# Nanobody edits against a ModE family transcriptional regulator

Target, a bacterial ModE family transcriptional regulator: MRCEIRLLLYDPAGRPFMGVGTLWLLQRIDALASVRQAALDMEMSYPKALRMIQQLENQLGQPVVVRTRGGRAHGGAVLTPFGRGFVEGYIQLIHELQDTADARISGFIRPPG

Starting nanobody, numbered sequentially along the chain: QVQLVESGGGLVQAGGSLRLSCAASESILRFFLMGWFRQAPGPEREFVATIYIASGITYYRNSVKGRFTISRDNAKNTVYLQMNNMKPEDTAVYYCAAYRFDSSTGTIRPAYWGQGTQVTVSS

Structure prediction before any mutation:
Amino acid sequence: MRCEIRLLLYDPAGRPFMGVGTLWLLQRIDALASVRQAALDMEMSYPKALRMIQQLENQLGQPVVVRTRGGRAHGGAVLTPFGRGFVEGYIQLIHELQDTADARISGFIRPPG
Amino acid sequence: QVQLVESGGGLVQAGGSLRLSCAASESILRFFLMGWFRQAPGPEREFVATIYIASGITYYRNSVKGRFTISRDNAKNTVYLQMNNMKPEDTAVYYCAAYRFDSSTGTIRPAYWGQGTQVTVSS
């Protein structure tokens, strides 16, 4: 058996601002250098993608994505050094939690018949 | 249709090394993750390692940590698995997989698989 960890970060008002959807969006922006192309690849509207990025940046207090001149469409976008570090830290935390879950979960799922 | 072709399998002595390659027919930047799975006689196909294509961050099955290294070469559309200090229990057919986002479920799943390459570790 193997479990899958899904990590959600919530603001003080109880609204989620970071999860797997935002992680994948940021990964696509990193790969494609374009928010519009990343949104298309995820079958997501461009305004929704911008809102997800803005919500994350508001909670982190730092830019995660910055516009560049001369990219596709109306210019490109890249992750900031802070944004790349955040994505890497988020992924590493999930991996650590996944390792812990894999090590522990079989110990309490074996109920007596 | 994405095609994944594994190569580099074969027979190796215990303690030896082997390097697997997985060549994709399209740019691997189209995928979120790529990875390796293996299937030995008896047990189900098991996870070995994954790599996030954009960031290069890796994740390993605990039993291969420190011995196996997954890497990618985006220019060659290829993912590699370097297997060092090999053990008889590493004997399996190794499969390359590529992950896509499924917007209907909001999940990432292996969507494409290679045909597999046999790896045999003799004692």

All structures and binding outcomes here are computed, and none is measured in an assay.

## p.Tyr59Lys

This CDR2 edit is predicted to diminish binding sharply. Tyr59 lies against target His95, Gln98 and Asp99 and hydrogen-bonds to Asp99. Lysine could pair with that acid, but the variant has no reliable placement, suggesting that charge alone cannot replace the ring.

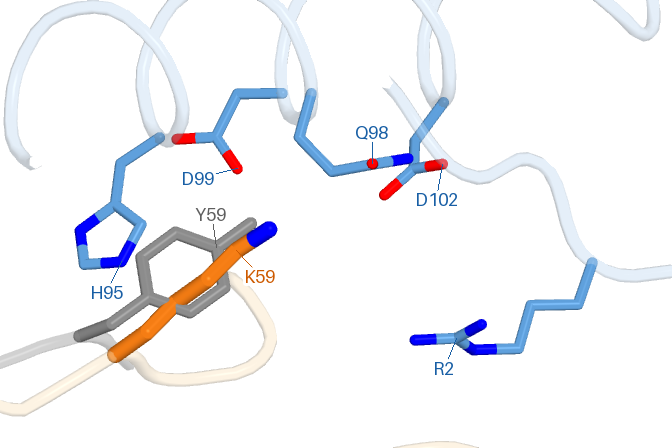
p.Tyr59Lys near target His95 and Asp99, with the old side chain gray, the new one orange and target residues blue. In every panel, a dashed line is a polar contact in that particular model; the discussion ignores those that don't recur across predictions.

## p.Leu29Phe + p.Ala54Phe + p.Tyr59Trp

Predicted affinity decreases. In CDR1, Phe29 keeps the backbone hydrogen bond to target Arg28, while Phe54 in CDR2 adds contact with that arginine. Trp59 still bonds to target Asp99 but trades Gln98 for Glu96. The three larger side chains cannot be judged separately.

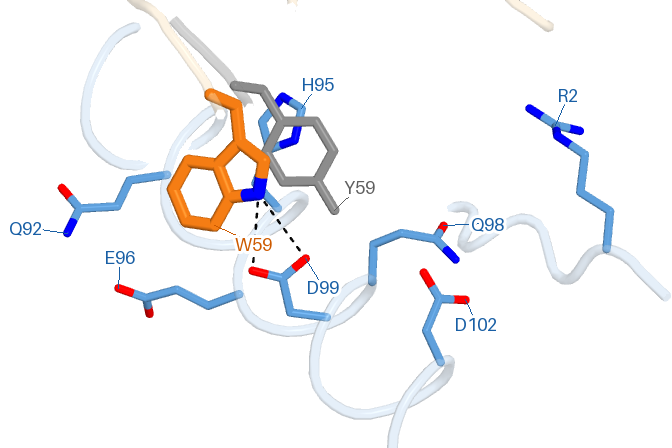
p.Tyr59Trp with target His95, Glu96, Gln98 and Asp99.

## p.Leu29Gln

This variant is predicted to bind more tightly and becomes the baseline. Both residues bond to target Arg28 through the backbone, so the contacts do not explain the gain. A polar side chain may suit this spot better.

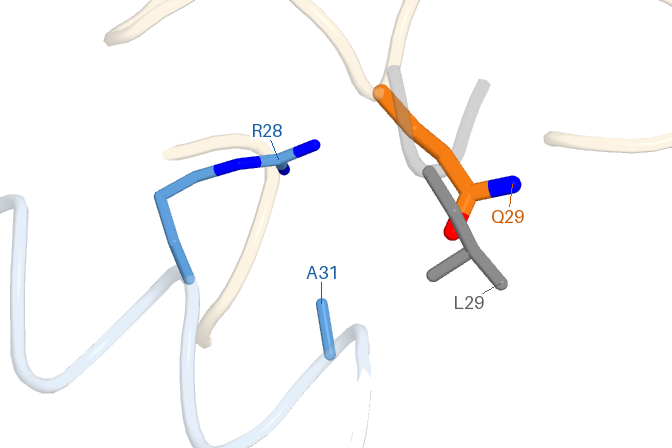
p.Leu29Gln beside target Arg28 and Ala31.

## p.Phe31Val + p.Phe101Tyr + p.Ser103Met

Together these edits are predicted to boost binding, and all three carry forward. In CDR3, Tyr101 keeps phenylalanine's contacts with target Val20, Gly21, Trp24 and Met42. Met103 reaches target Met44, adding a nonpolar contact that serine lacks. Position 31 stays peripheral, and binder Arg30 takes over the backbone bond to Arg28. No edit can be credited alone.

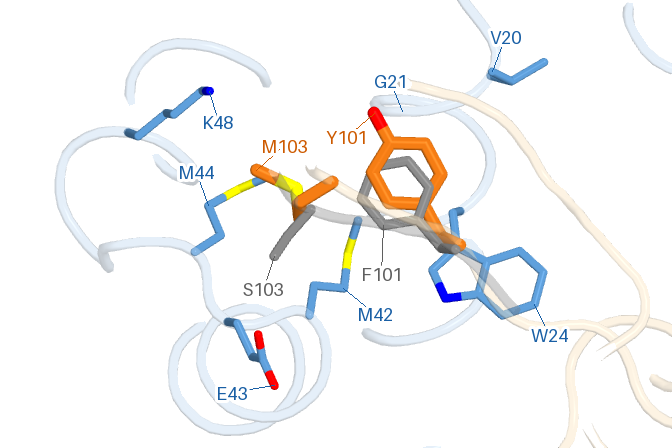
p.Phe101Tyr and p.Ser103Met with target Trp24, Met42 and Met44.

## p.Val31Ile + p.Ala54Asp + p.Gly106Tyr

Predicted affinity decreases steeply. Positions 31 and 106 only graze the target before and after. Ala54 skims target Gln27, whereas Asp54 sits near target Asp30, making charge repulsion a plausible cause.

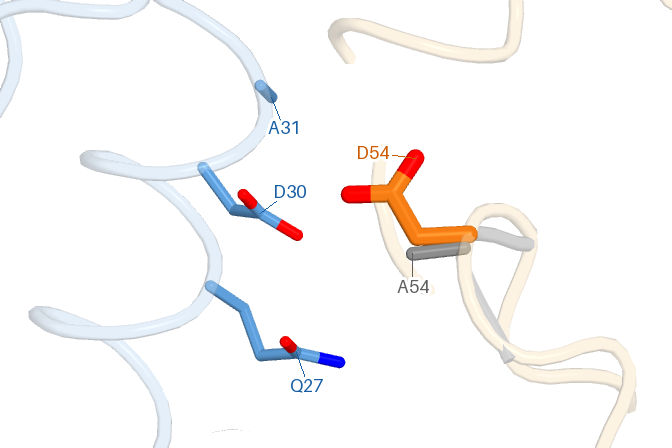
p.Ala54Asp near target Gln27 and Asp30.

## p.Val31Asn + p.Tyr52Trp + p.Tyr101Val

The variant is predicted to bind more weakly. Asn31 remains marginal. In CDR2, Trp52 keeps target Ile91, adds Leu23 and Gln27, and hydrogen-bonds to His95. The smaller Val101, however, loses target Gly21 and Met42, which may outweigh those gains.

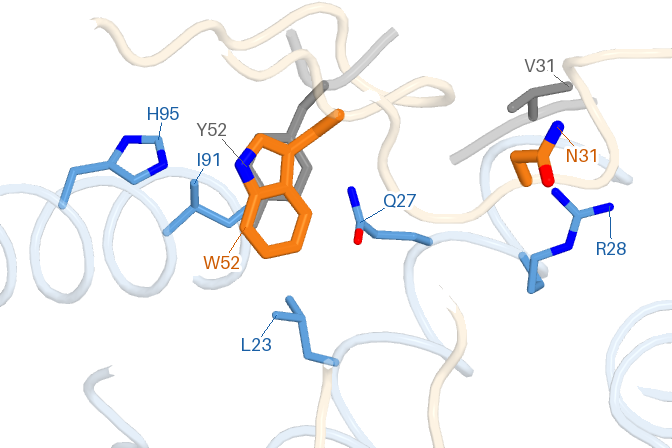
p.Tyr52Trp and p.Val31Asn with target Leu23, Arg28, Ile91 and His95.

## p.Gln29Met + p.Phe32Asp + p.Tyr59Asn

This combination is predicted to diminish binding greatly, and no dependable complex emerges. Gln29 has little contact to lose. Asp32 puts a charge where phenylalanine covers target Leu23, Trp24 and Gln27, and Asn59 removes the ring beside His95. Either could be costly.

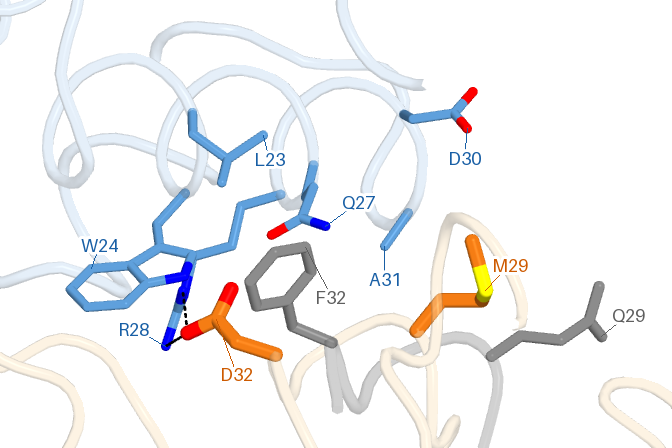
p.Phe32Asp and p.Gln29Met near target Leu23, Trp24, Gln27 and Ala31.

## p.Phe32Met

Predicted affinity increases, making this the baseline. Met32 keeps target Trp24 and Gln27, gives up Leu23, and gains Arg28 and Ala31. Binder Leu33 now meets Trp24, and Tyr52 meets Gln27. A flexible nonpolar chain probably follows this helix better than a rigid ring.

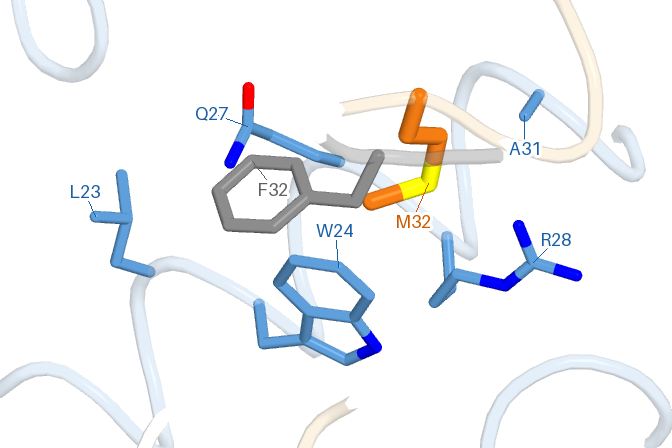
p.Phe32Met along target Trp24, Gln27, Arg28 and Ala31.

## p.Ser55Arg + p.Tyr59Lys + p.Gly106Pro

These edits are predicted to make the nanobody bind far more weakly, leaving its position uncertain. Ser55 contacts target Glu88, and Gly106 brushes Val20. Lys59, already damaging alone, may be enough to explain the loss.

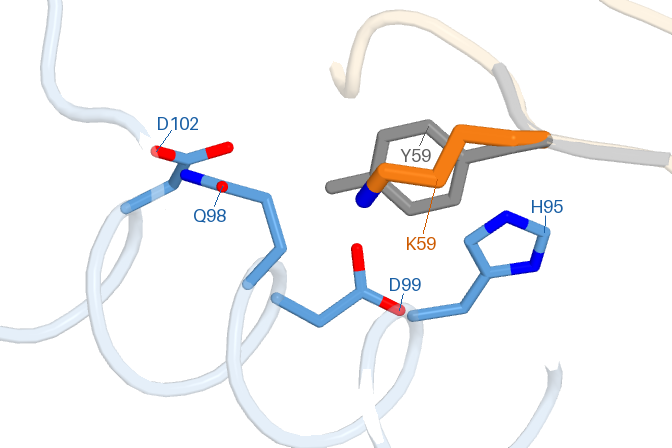
p.Tyr59Lys overlaid on the baseline pose, near target His95 and Asp99.

## p.Tyr59Ile

Isoleucine is predicted to diminish binding substantially. It retains target His95 but loses Gln98 and Asp99, including the hydrogen bond. Binder Ser55 also loses target Glu88. Nonpolar bulk alone seems insufficient here.

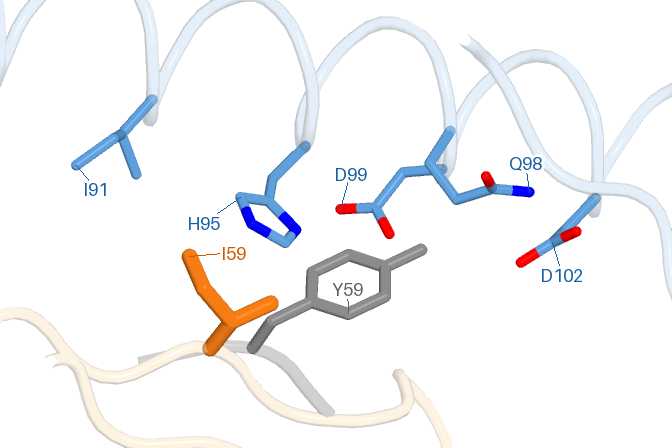
p.Tyr59Ile with target His95, Gln98 and Asp99.

## p.Tyr52Val

Predicted affinity decreases markedly, and the variant cannot be placed with confidence. Tyr52 bridges target Gln27 and Ile91, a span that valine is probably too short to cover.

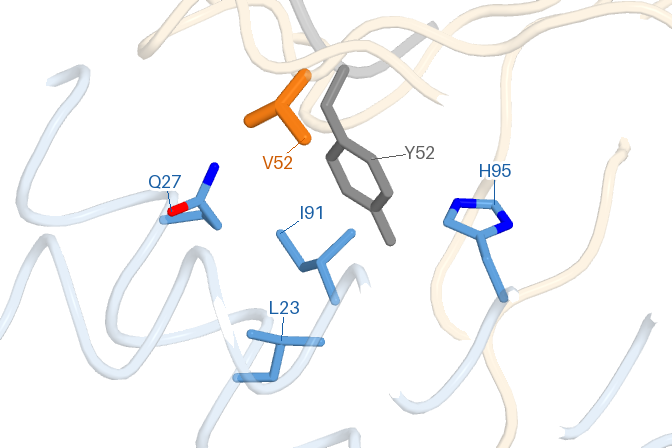
p.Tyr52Val between target Gln27 and Ile91.

## p.Tyr99Gln

With this CDR3 edit, the nanobody is predicted to bind more weakly. Binder Tyr99 only skims target Trp24, and glutamine makes no stable contact. The nanobody shifts: its Arg30 forms a salt bridge with target Asp41, while Met32 leaves Gln27 and Arg28. The ring may help position the binding loops.

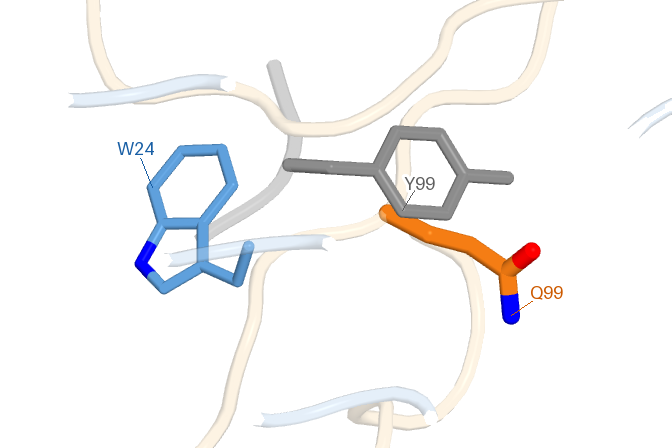
p.Tyr99Gln near target Trp24.

## p.Tyr99Asn

Predicted affinity decreases here too. Asparagine makes no lasting target contact and produces the same shift and Met32 losses, supporting a structural role for the tyrosine.

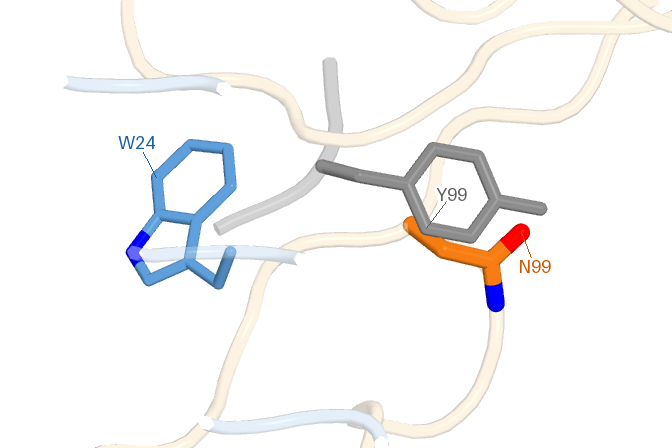
p.Tyr99Asn beside target Trp24.

## p.Leu33Phe + p.Ile57Val + p.Tyr101Phe

The variant is predicted to bind much more weakly and lacks a credible docked arrangement. Phe33 may crowd target Trp24, and Val57 shortens a side chain touching Glu88, Ile91 and Gln92. Phe101 is a less likely cause, since it makes the same contacts as tyrosine in an earlier baseline.

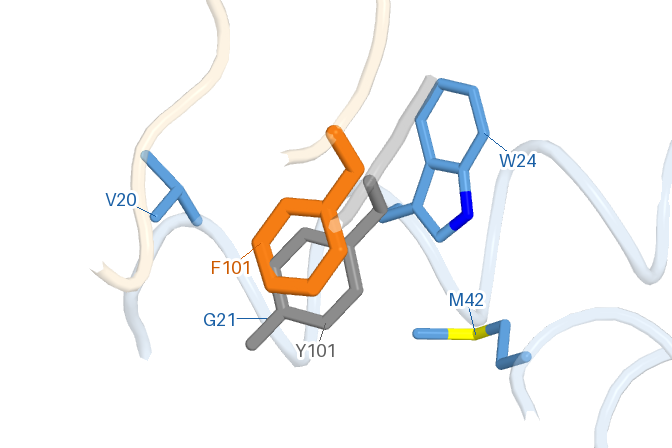
p.Tyr101Phe with target Val20, Gly21, Trp24 and Met42.

## p.Tyr59Arg

Predicted affinity is essentially unchanged, so the baseline keeps tyrosine. Arg59 preserves contact with target His95 and Gln98 and forms salt bridges with Asp99 and Asp102. Its flat, hydrogen-bonding tip may substitute for the ring in a way lysine cannot.

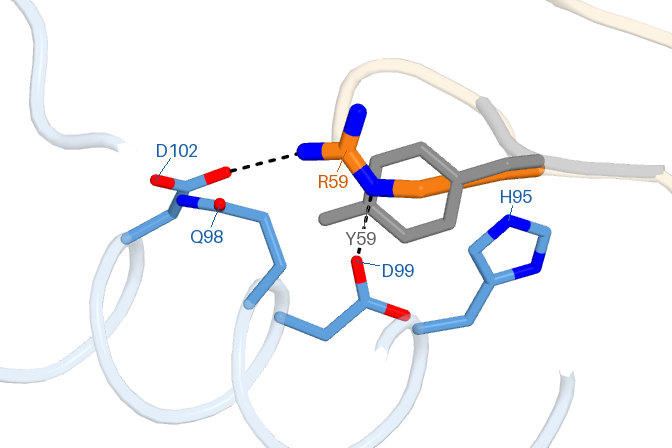
p.Tyr59Arg with target His95, Gln98, Asp99 and Asp102.

## p.Met32Gln + p.Arg100Tyr + p.Gly106Ile

This set is predicted to diminish binding severely and yields no trustworthy complex. Gln32 puts a polar group beside target Trp24. Arg100 only grazes target Trp24 and Asp41, and Gly106 skims Val20, but replacing them could reshape CDR3. The cause remains unresolved.

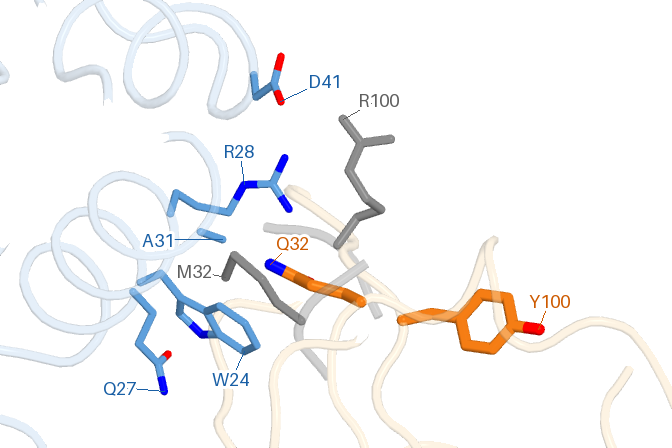
p.Met32Gln and p.Arg100Tyr near target Trp24, Gln27 and Asp41.

## p.Met32Glu

The variant is predicted to bind more weakly. Glu32 keeps target Trp24 and hydrogen-bonds to Gln27, but loses Arg28 and Ala31. The new bond apparently does not repay the lost packing and the cost of burying a charge.

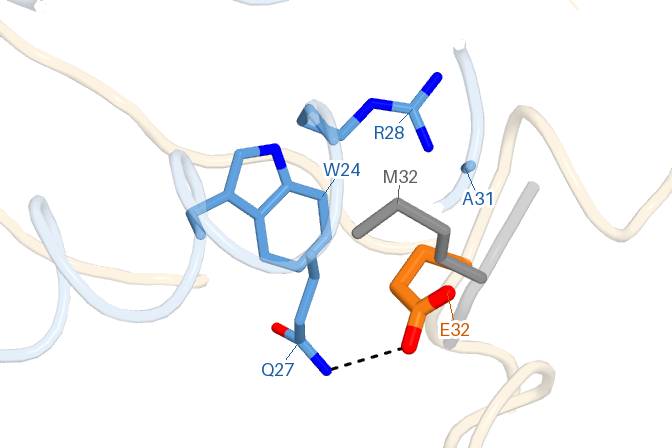
p.Met32Glu with target Trp24, Gln27, Arg28 and Ala31.

## p.Val31Phe + p.Thr105Ser + p.Arg109Val

Predicted affinity decreases greatly, with no well-defined binding position. Val31 and Thr105 have only glancing contacts. In CDR3, Val109 removes arginine's salt bridge to target Glu4, but also its possible repulsion from Arg2 and Arg6. The contacts do not single out a cause.

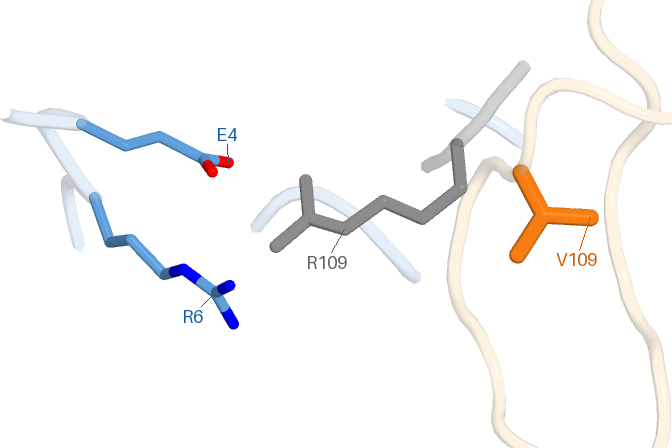
p.Arg109Val overlaid on the baseline pose, near target Glu4 and Arg6.

## Final design

The best design carries p.Leu29Gln + p.Phe31Val + p.Phe32Met + p.Phe101Tyr + p.Ser103Met. It is predicted to bind far more tightly than the start, with a confidently modelled interface.

Final sequence: QVQLVESGGGLVQAGGSLRLSCAASESIQRVMLMGWFRQAPGPEREFVATIYIASGITYYRNSVKGRFTISRDNAKNTVYLQMNNMKPEDTAVYYCAAYRYDMSTGTIRPAYWGQGTQVTVSS

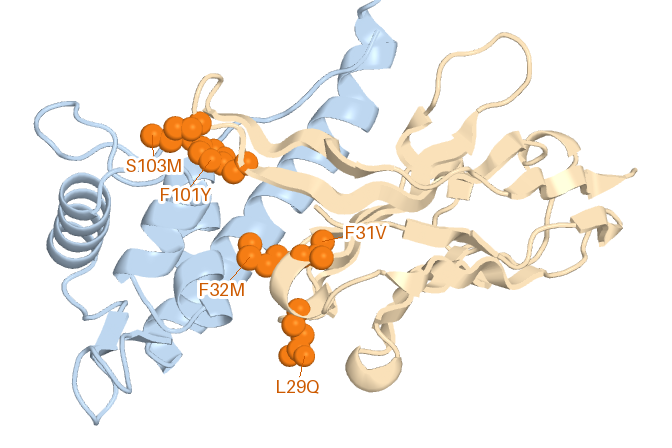
The final complex, with the target pale blue, the binder pale orange and side chains that differ from the start as orange spheres.

## What the target wants

The predictions favor covering two helical patches. Around target Trp24, they prefer flexible, nonpolar methionine at binder position 32 and an aromatic ring at 101, supported by Leu33 and Ile108. Binder Arg30 holds target Arg28 through a backbone hydrogen bond.

Along the target's Glu88 to Asp102 stretch, they favor a large aromatic at binder position 52, with Ser55 and Ile57 alongside. Position 59 does best with tyrosine or arginine, which both lie against target His95 and Gln98 and bond to Asp99. Framework Lys65 also pairs with that acid. At the margins, binder Gln29 is preferred to leucine, and Tyr99 is worth keeping despite its slight contact.

The predictions disfavor lysine or isoleucine at binder position 59, valine at 52, glutamate at 32, and glutamine or asparagine at 99. An acid at 54 and a small residue at 101 also look unfavorable, though each appears only alongside other edits.